# Fitting a helical minibinder to a glyoxalase-superfamily protein

How can a small helical protein cover a surface where greasy and polar groups lie side by side? The site on this target, a putative 3-demethylubiquinone-9 3-methyltransferase from Leptospiraceae, mixes tryptophans, methionines and leucines with hydroxyls, amides and charged loops. Burying the first group is favorable, while the second needs compensation for any water it loses.

Target sequence: MAAPKKKKTSGTKTKSNSKKLDYHANPTHSITPFLMFNANIEEVAKFYASVFKKSKIITANPMQGEFILNGQKFTAYNGGPEFKFTWGVSFMISVETQREVDYYWNALLANGGKESMCGWLQDQFGMYWQVTPKILLQLISHKDPIKAERATQAMLKMRKIDIATLKEAVS

Starting binder, 82 residues: MSPEEREERTKELLALVGWFFWLAYQVLDRLKKRTPMKEVRAFLEAFGRKLEEVVKDNPEALAAFNASAREFMRDVDEEMRK

Predicted complex (target, then binder):
């Protein structure tokens, strides 16, 4: 558990040099999700690495994997058919642009994913994701209550979030 | 809709209720910094009502909505006393 990370010498001086590892090697002080899938983990890792452009597969075989997605480290194991993710845990991808929303939405739904409401989806391996533009909160919290109501109503009718439709609702 | 599909839909709506009220707290935090609380309260009450329409035909989700709304509006009322 406790780590190999501390034994090495003067960590502070190498901090600037380890910046080139920021998203490829998760820092030793982070929380790491451990995910039990009912799937071949090599295929899981390849799928997520194809979706998240800043990614690295540290290790992967049919039974276990360790990979970094946009700077976050994950570990995974093929727990077999008794393991099923629940709506109670999801990962939110916060993005700036509609192009990024469209990209993640389509990529995560590939090969048998399922859409849900308000930017939620379940991918082909059963993990739940939210693809959420950062501007969403700003648009639904408009200080004019009529505009905020229109934006909220528009959001509640959406599967994939459409920023232009929300902007029209507050305009 | 099969019983299994109905159960999964219920879980989906329960997740939506939880997520929506998490958003409502974010909205509260954002608006209270720049808007009088009487106006914020009125807005947040109307904000919550939009979700009710989405869940009203699912008894479990509606119950969760009502419970979450009670807790949220209690917290809004407490903010008004500050």
């Amino acid at each position: 558990m406790a780590a190999p990370k501390k034994k090495k010498t003067s960590g502070t001086k190498t901090k600037s040099n380890s910046k080139k590892l920021d998203y490829h090697a998760n820092p030793t002080h982070s929380i790491t999700p451990f995910l039990m899938f009912n799937a071949n983990i090599e295929e899981v890792a390849k799928f997520y690495a194809s979706v998240f452009k800043k990614s690295k597969i540290i290790t992967a075989n049919p039974m276990q994997g360790e990979f970094i997605l946009n700077g976050q480290k994950f570990t995974a194991y093929n727990g077999g058919p008794e393991f099923k993710f629940t709506w109670g845990v999801s990962f939110m991808i916060s993005v700036e642009t509609q192009r990024e929303v469209d990209y993640y939405w389509n990529a995560l739904l590939a090969n048998g994913g399922k859409e849900s409401m308000c930017g939620w989806l379940q991918d082909q391996f059963g993990m739940y994701w939210q693809v959420t533009p950062k501007i969403l909160l700003q648009l639904i919290s408009h200080k004019d209550p009529i505009k905020a109501e229109r934006a909220t109503q528009a959001m509640l009718k959406m599967r994939k979030i459409d920023i232009a439709t929300l902007k029209e609702a507050v305009s | 809709m099969s019983p299994e599909e109905r159960e999964e839909r219920t879980k989906e709506l329960l997740a939506l209720v939880g997520w929506f009220f998490w958003l409502a707290y974010q909205v509260l935090d954002r608006l209270k910094k720049r808007t009088p609380m009487k106006e914020v309260r009125a807005f947040l009450e109307a904000f919550g009502r939009k979700l009710e329409e989405v869940v009203k035909d699912n008894p479990e989700a509606l119950a969760a909505f009502n419970a979450s709304a009670r807790e949220f509006m209690r917290d809004v009322d407490e903010e008004m006393r500050k």

All structures and binding effects described here were computed, not measured. Each design altered only the binder, starting from the running best.

## 1. R30->Q, K50->R

In binder helix 1, R30 lay against target L137 and Q138 and hydrogen-bonded to S141. In helix 2, K50 formed a salt bridge with target E149. Predicted binding was far weaker, and no reliable complex emerged. Since arginine preserved the charge at 50, losing R30 seemed the likelier cause.

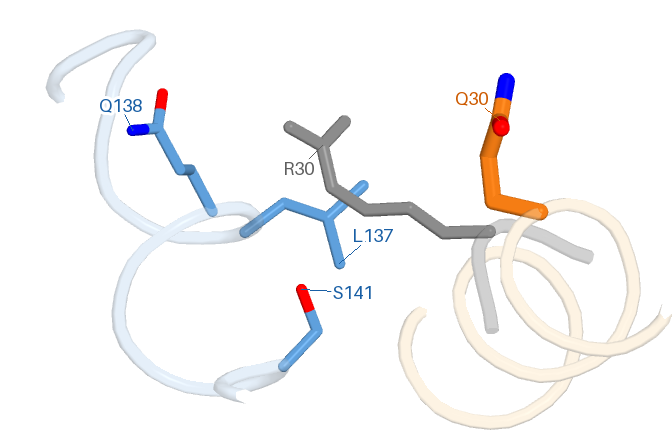
R30->Q overlaid on the earlier pose near target L137, Q138 and S141, with the old side chain gray, the new one orange and target residues blue. The close-ups each come from a single predicted structure, whose polar contacts are dashed; the description keeps to bonds found in a majority of the models.

## 2. F43->R

F43, in helix 2, rested on target P145 and A148. This design was predicted to bind far more tightly and became the running best. R43 kept the P145 contact and hydrogen-bonded to the backbone of target H142 and K143. A flexible donor may have suited this polar loop, or removing the bulky ring may have been what mattered.

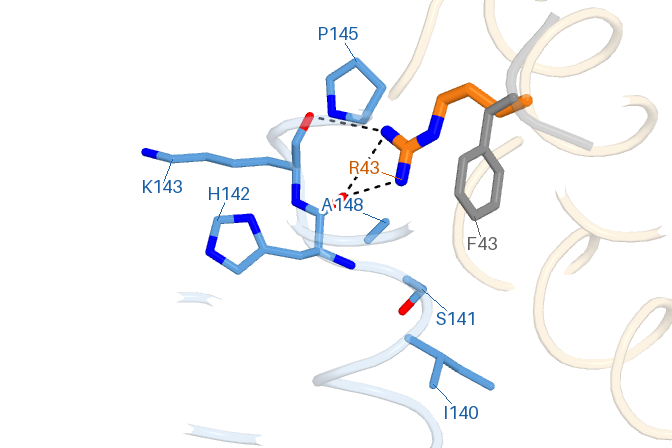
F43->R beside target H142, K143, P145 and A148.

## 3. E12->R, W19->V, R30->Y, R34->L

In helix 1, E12 hydrogen-bonded to target S116, while W19 lay against C118, W120 and M155 and bonded to Q130. Binder R30 and the loop residue R34 both bonded to target S141. The design scored far below the running best and had no dependable binding mode. Stripping away the large indole was plausibly costly, although the charge reversal or the lost arginines could have contributed.

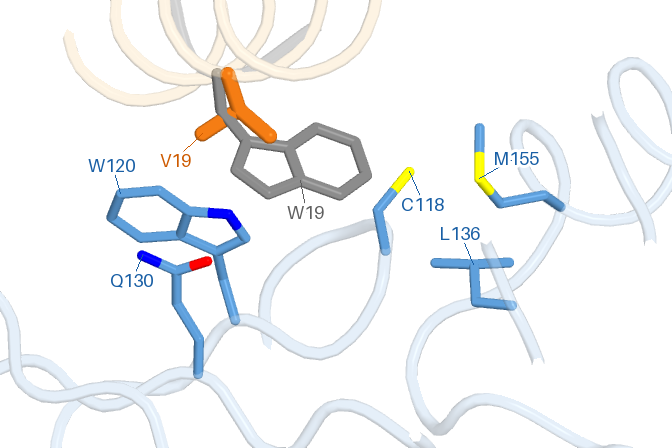
W19->V overlaid on the earlier pose among target C118, W120, Q130 and M155.

## 4. E8->F, K11->V

Early in helix 1, E8 hydrogen-bonded to target W87 and Y128, and K11 grazed W87. Predicted binding became much weaker, leaving the binder's placement uncertain. Phenylalanine cannot accept hydrogen bonds as a carboxylate does, a likely explanation, though the changes were not tested separately.

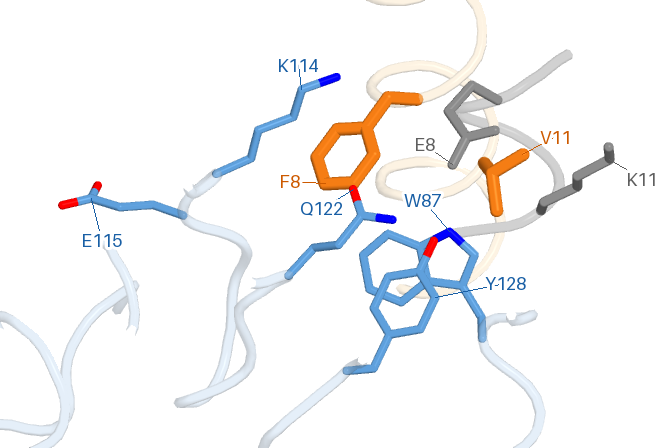
E8->F and K11->V near target W87 and Y128.

## 5. K50->H, L51->M

In helix 2, K50 lay along target E149, T152 and Q153, while L51 brushed L156. The pair scored above the running best and was carried forward. H50 hydrogen-bonded to target E149 and reached L156, which binder V54 now also touched; M51 remained peripheral. The gain may have reflected a better fit around L156, owing to either change.

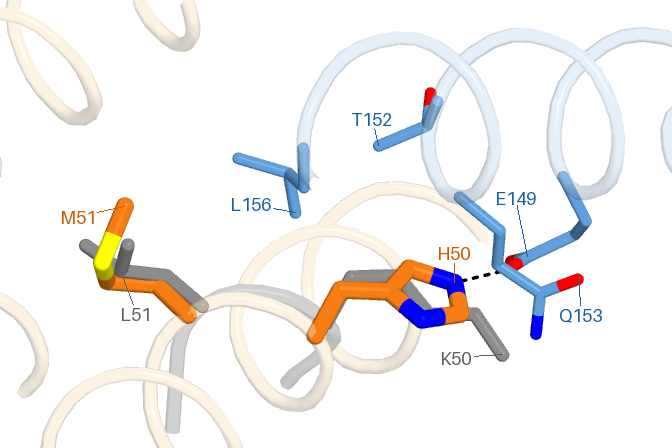
K50->H and L51->M facing target E149, T152, Q153 and L156.

## 6. E8->D, L13->K, R34->V, M51->S

E8 bonded to target W87 and Y128, and R34 to the S141 backbone. Binder L13 and M51 only skimmed target M117 and L156, respectively. The design was predicted to bind far more weakly, with no trustworthy arrangement of the chains. Making positions 13 and 51 polar may have disturbed the binder's own packing, compounding the shorter reach of aspartate.

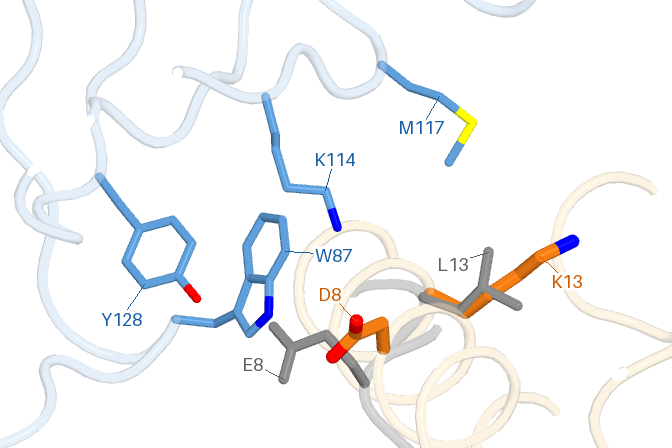
E8->D and L13->K overlaid on the earlier pose near target W87, M117 and Y128.

## 7. R34->T, R43->V

Both arginines bonded to the target backbone, R34 at S141 and R43 at H142 and K143. Predicted binding was about the same, so neither change was kept. T34 made no lasting contact, while V43 nestled against target K143 and P145. The backbone bonds thus appeared dispensable, suggesting that design 2 had gained much from removing phenylalanine.

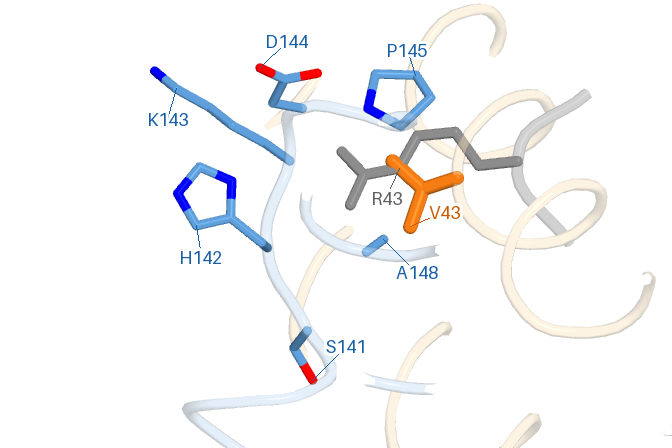
R43->V beside target H142, K143 and P145.

## 8. K11->Q, W19->F, A24->L, H50->L

K11 touched target W87, W19 and H50 bonded to target Q130 and E149 respectively, and A24 in helix 1 had no stable partner. The result scored below the running best. F19 still met target C118, W120 and Q130 but lost the hydrogen bond and the M155 contact, and L50 gave up E149. Either loss could have mattered, whereas Q11 still touched W87 and L24 gained no contact.

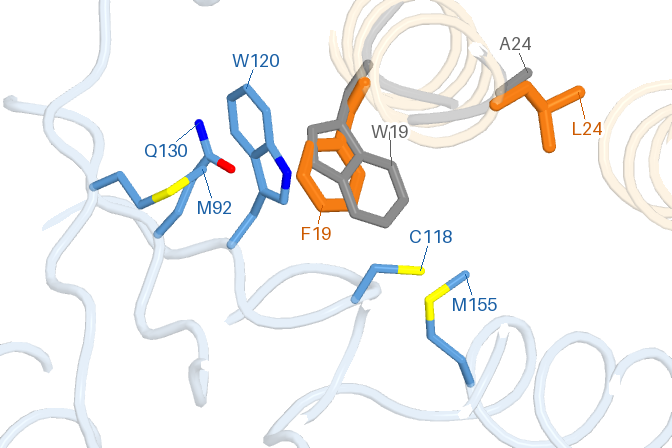
W19->F and A24->L with target C118, W120, Q130 and M155.

## 9. E45->Q

E45, in helix 2, had no persistent contact with the target. Neutralizing it left predicted binding essentially unchanged, and the running best stood. Q45 found no partner either, so this charge probably mattered little.

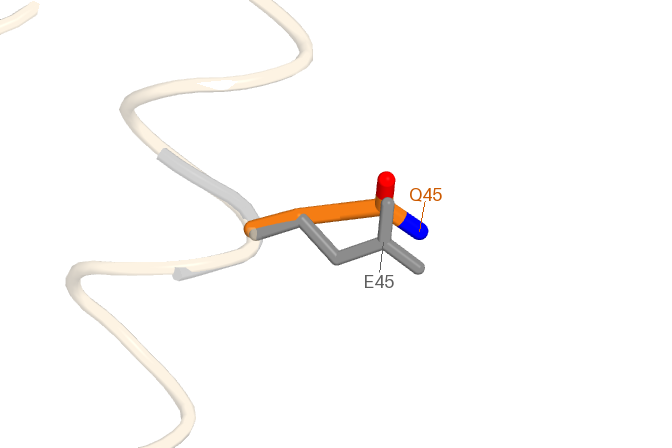
E45->Q, with no target residue near enough to draw.

## 10. L31->V

L31, late in helix 1, lightly touched target S141. The design scored about level with the running best and was not adopted. The shorter valine lost that contact, while binder F20 picked up target T152. Position 31 seemed to contribute little.

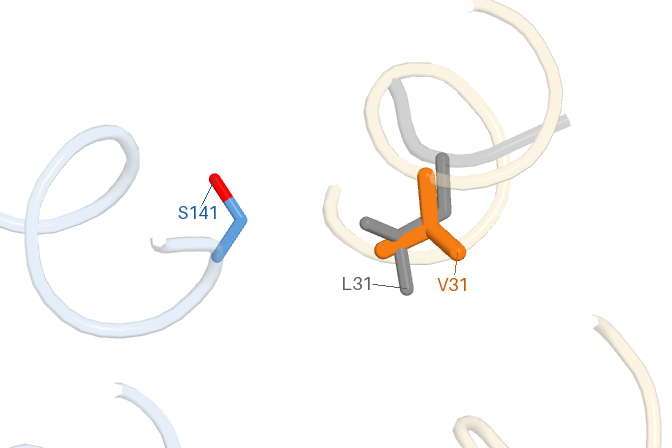
L31->V near target S141.

## 11. R34->H, F47->N

R34 bonded to the backbone of target S141, and F47 in helix 2 covered I140 and T152. Predicted binding hardly moved, and the changes were dropped. H34 had no regular partner, N47 retained only T152, and binder R30 lost its bond to S141. The contacts did not explain why these losses cost so little.

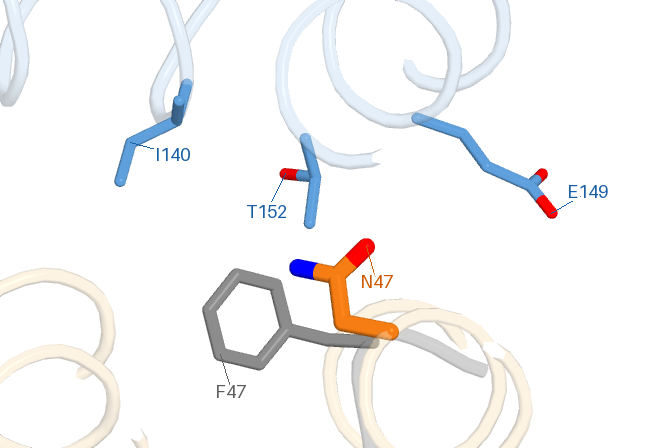
F47->N near target I140, E149 and T152.

## 12. E8->D, R30->F

E8 bridged target W87 and Y128, while R30 lay on L137 and bonded to S141. This design was predicted to bind more weakly. D8 bonded only to W87, and F30 touched S141 without a hydrogen bond and left L137. Lost reach at either position was a plausible cause.

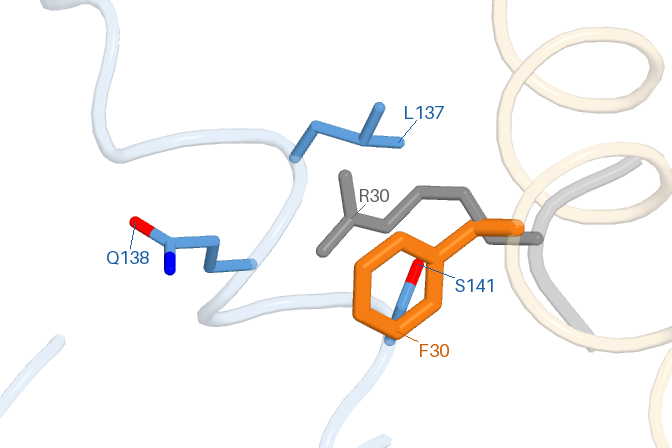
R30->F beside target L137, Q138 and S141.

## 13. L14->A, R34->G, H50->A, E71->A

L14 in helix 1 and E71 in helix 3 had no consistent target contacts. R34 bonded to target S141, and H50 to E149 while touching T152, Q153 and L156. Predicted binding was stronger, and all four changes entered the running best. A50 only grazed the target and G34 let go, but binder F20 gained target T152 and R30 gained Q138. Smaller side chains may have let neighbors settle, though no single change could be credited.

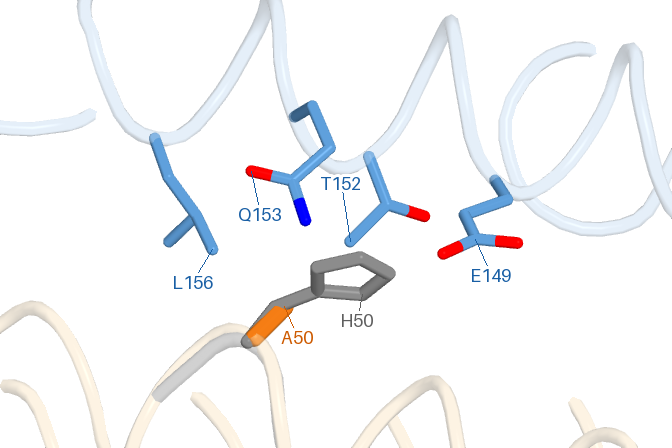
H50->A opposite target E149, T152, Q153 and L156.

## 14. W19->F, L28->K, E45->K, A50->L

W19 occupied the target patch of C118, W120, Q130 and M155, and A50 skimmed T152, Q153 and L156. Binder L28, in helix 1, and E45 lacked lasting target contacts. The combination scored below the running best. F19 again lost M155 and the Q130 bond, L50 pressed on T152 and Q153, and binder F20 lost T152 and M155. As in design 8, F19 came with L50, so either might have been responsible.

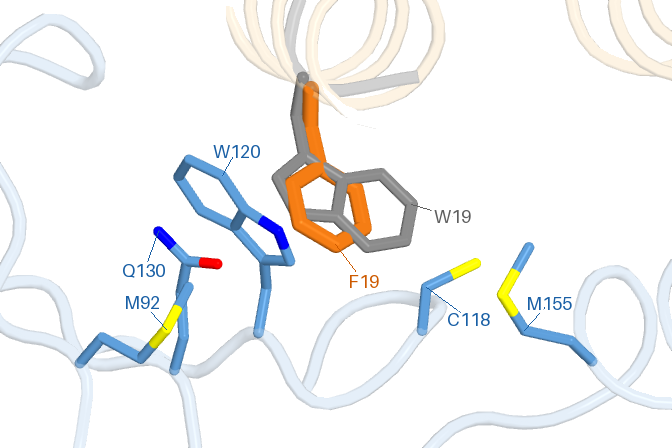
W19->F among target C118, W120, Q130 and M155.

## 15. W19->F, R43->Q, E45->R, F47->Y

W19 held the same patch, R43 bonded to the backbone of target H142 and K143, F47 covered I140 and T152, and E45 had no target partner. Predicted binding was far weaker, with no credible docking geometry. Because other designs with F19 had stayed in place, the helix 2 changes probably added to any harm it did.

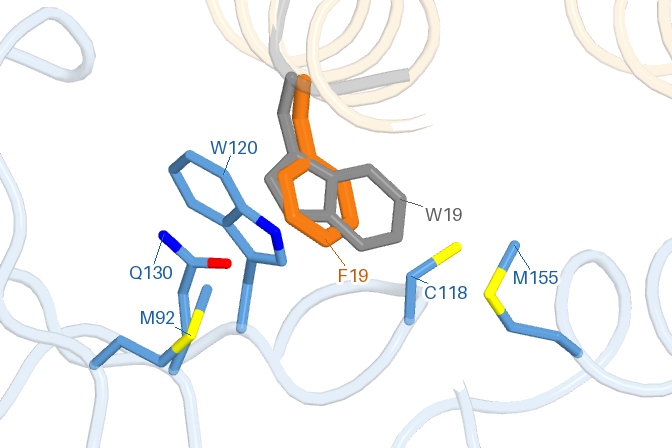
W19->F with target M92, C118, W120, Q130 and M155.

## 16. E12->H, A15->L, R30->Y, R43->K

E12 and A15 in helix 1 sat against target W87, with E12 also bonding to S116. R30 bonded to target S141, and R43 to the adjoining loop. The design scored far below the running best and could not be placed reliably. Leucine may have crowded W87, although every design replacing E12 or R30 had also fared poorly.

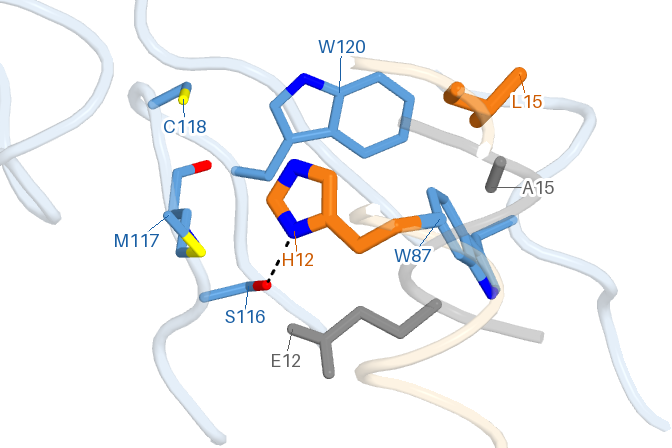
E12->H and A15->L near target W87, S116 and M117.

## What this target wants from a binder

Design 13 was the best overall and was predicted to bind far more tightly than the start. It carried L14->A, R34->G, F43->R, K50->A, L51->M and E71->A.

Final sequence: MSPEEREERTKELAALVGWFFWLAYQVLDRLKKGTPMKEVRARLEAFGRAMEEVVKDNPEALAAFNASARAFMRDVDEEMRK

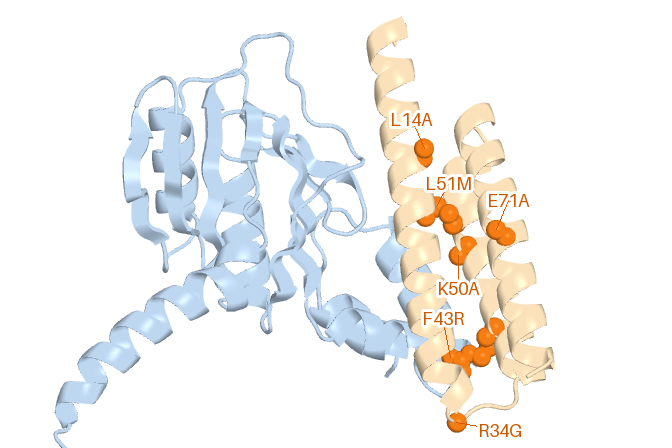
The final complex, with the target pale blue, the binder pale orange and side chains that differ from the start as orange spheres.

The predictions favored an interface carried by binder helix 1: glutamates at 8 and 12 for target W87, Y128 and S116, a small residue at 15, tryptophan at 19 to combine packing with a bond to target Q130, and arginine at 30 along target L137, Q138 and S141. Every design altering these positions scored lower, although none altered one alone. Binder L16, F20, W22, L23 and V27 supplied hydrophobic contacts but were never varied.

In helix 2, the predictions favored arginine or valine over phenylalanine at 43, and the best design paired alanine at 50 with methionine at 51. Positions 31, 34, 45 and 47 tolerated some substitutions. The predictions argued against shrinking W19, shortening or removing the glutamate at 8, or replacing R30, and they left leucine at 50 suspect.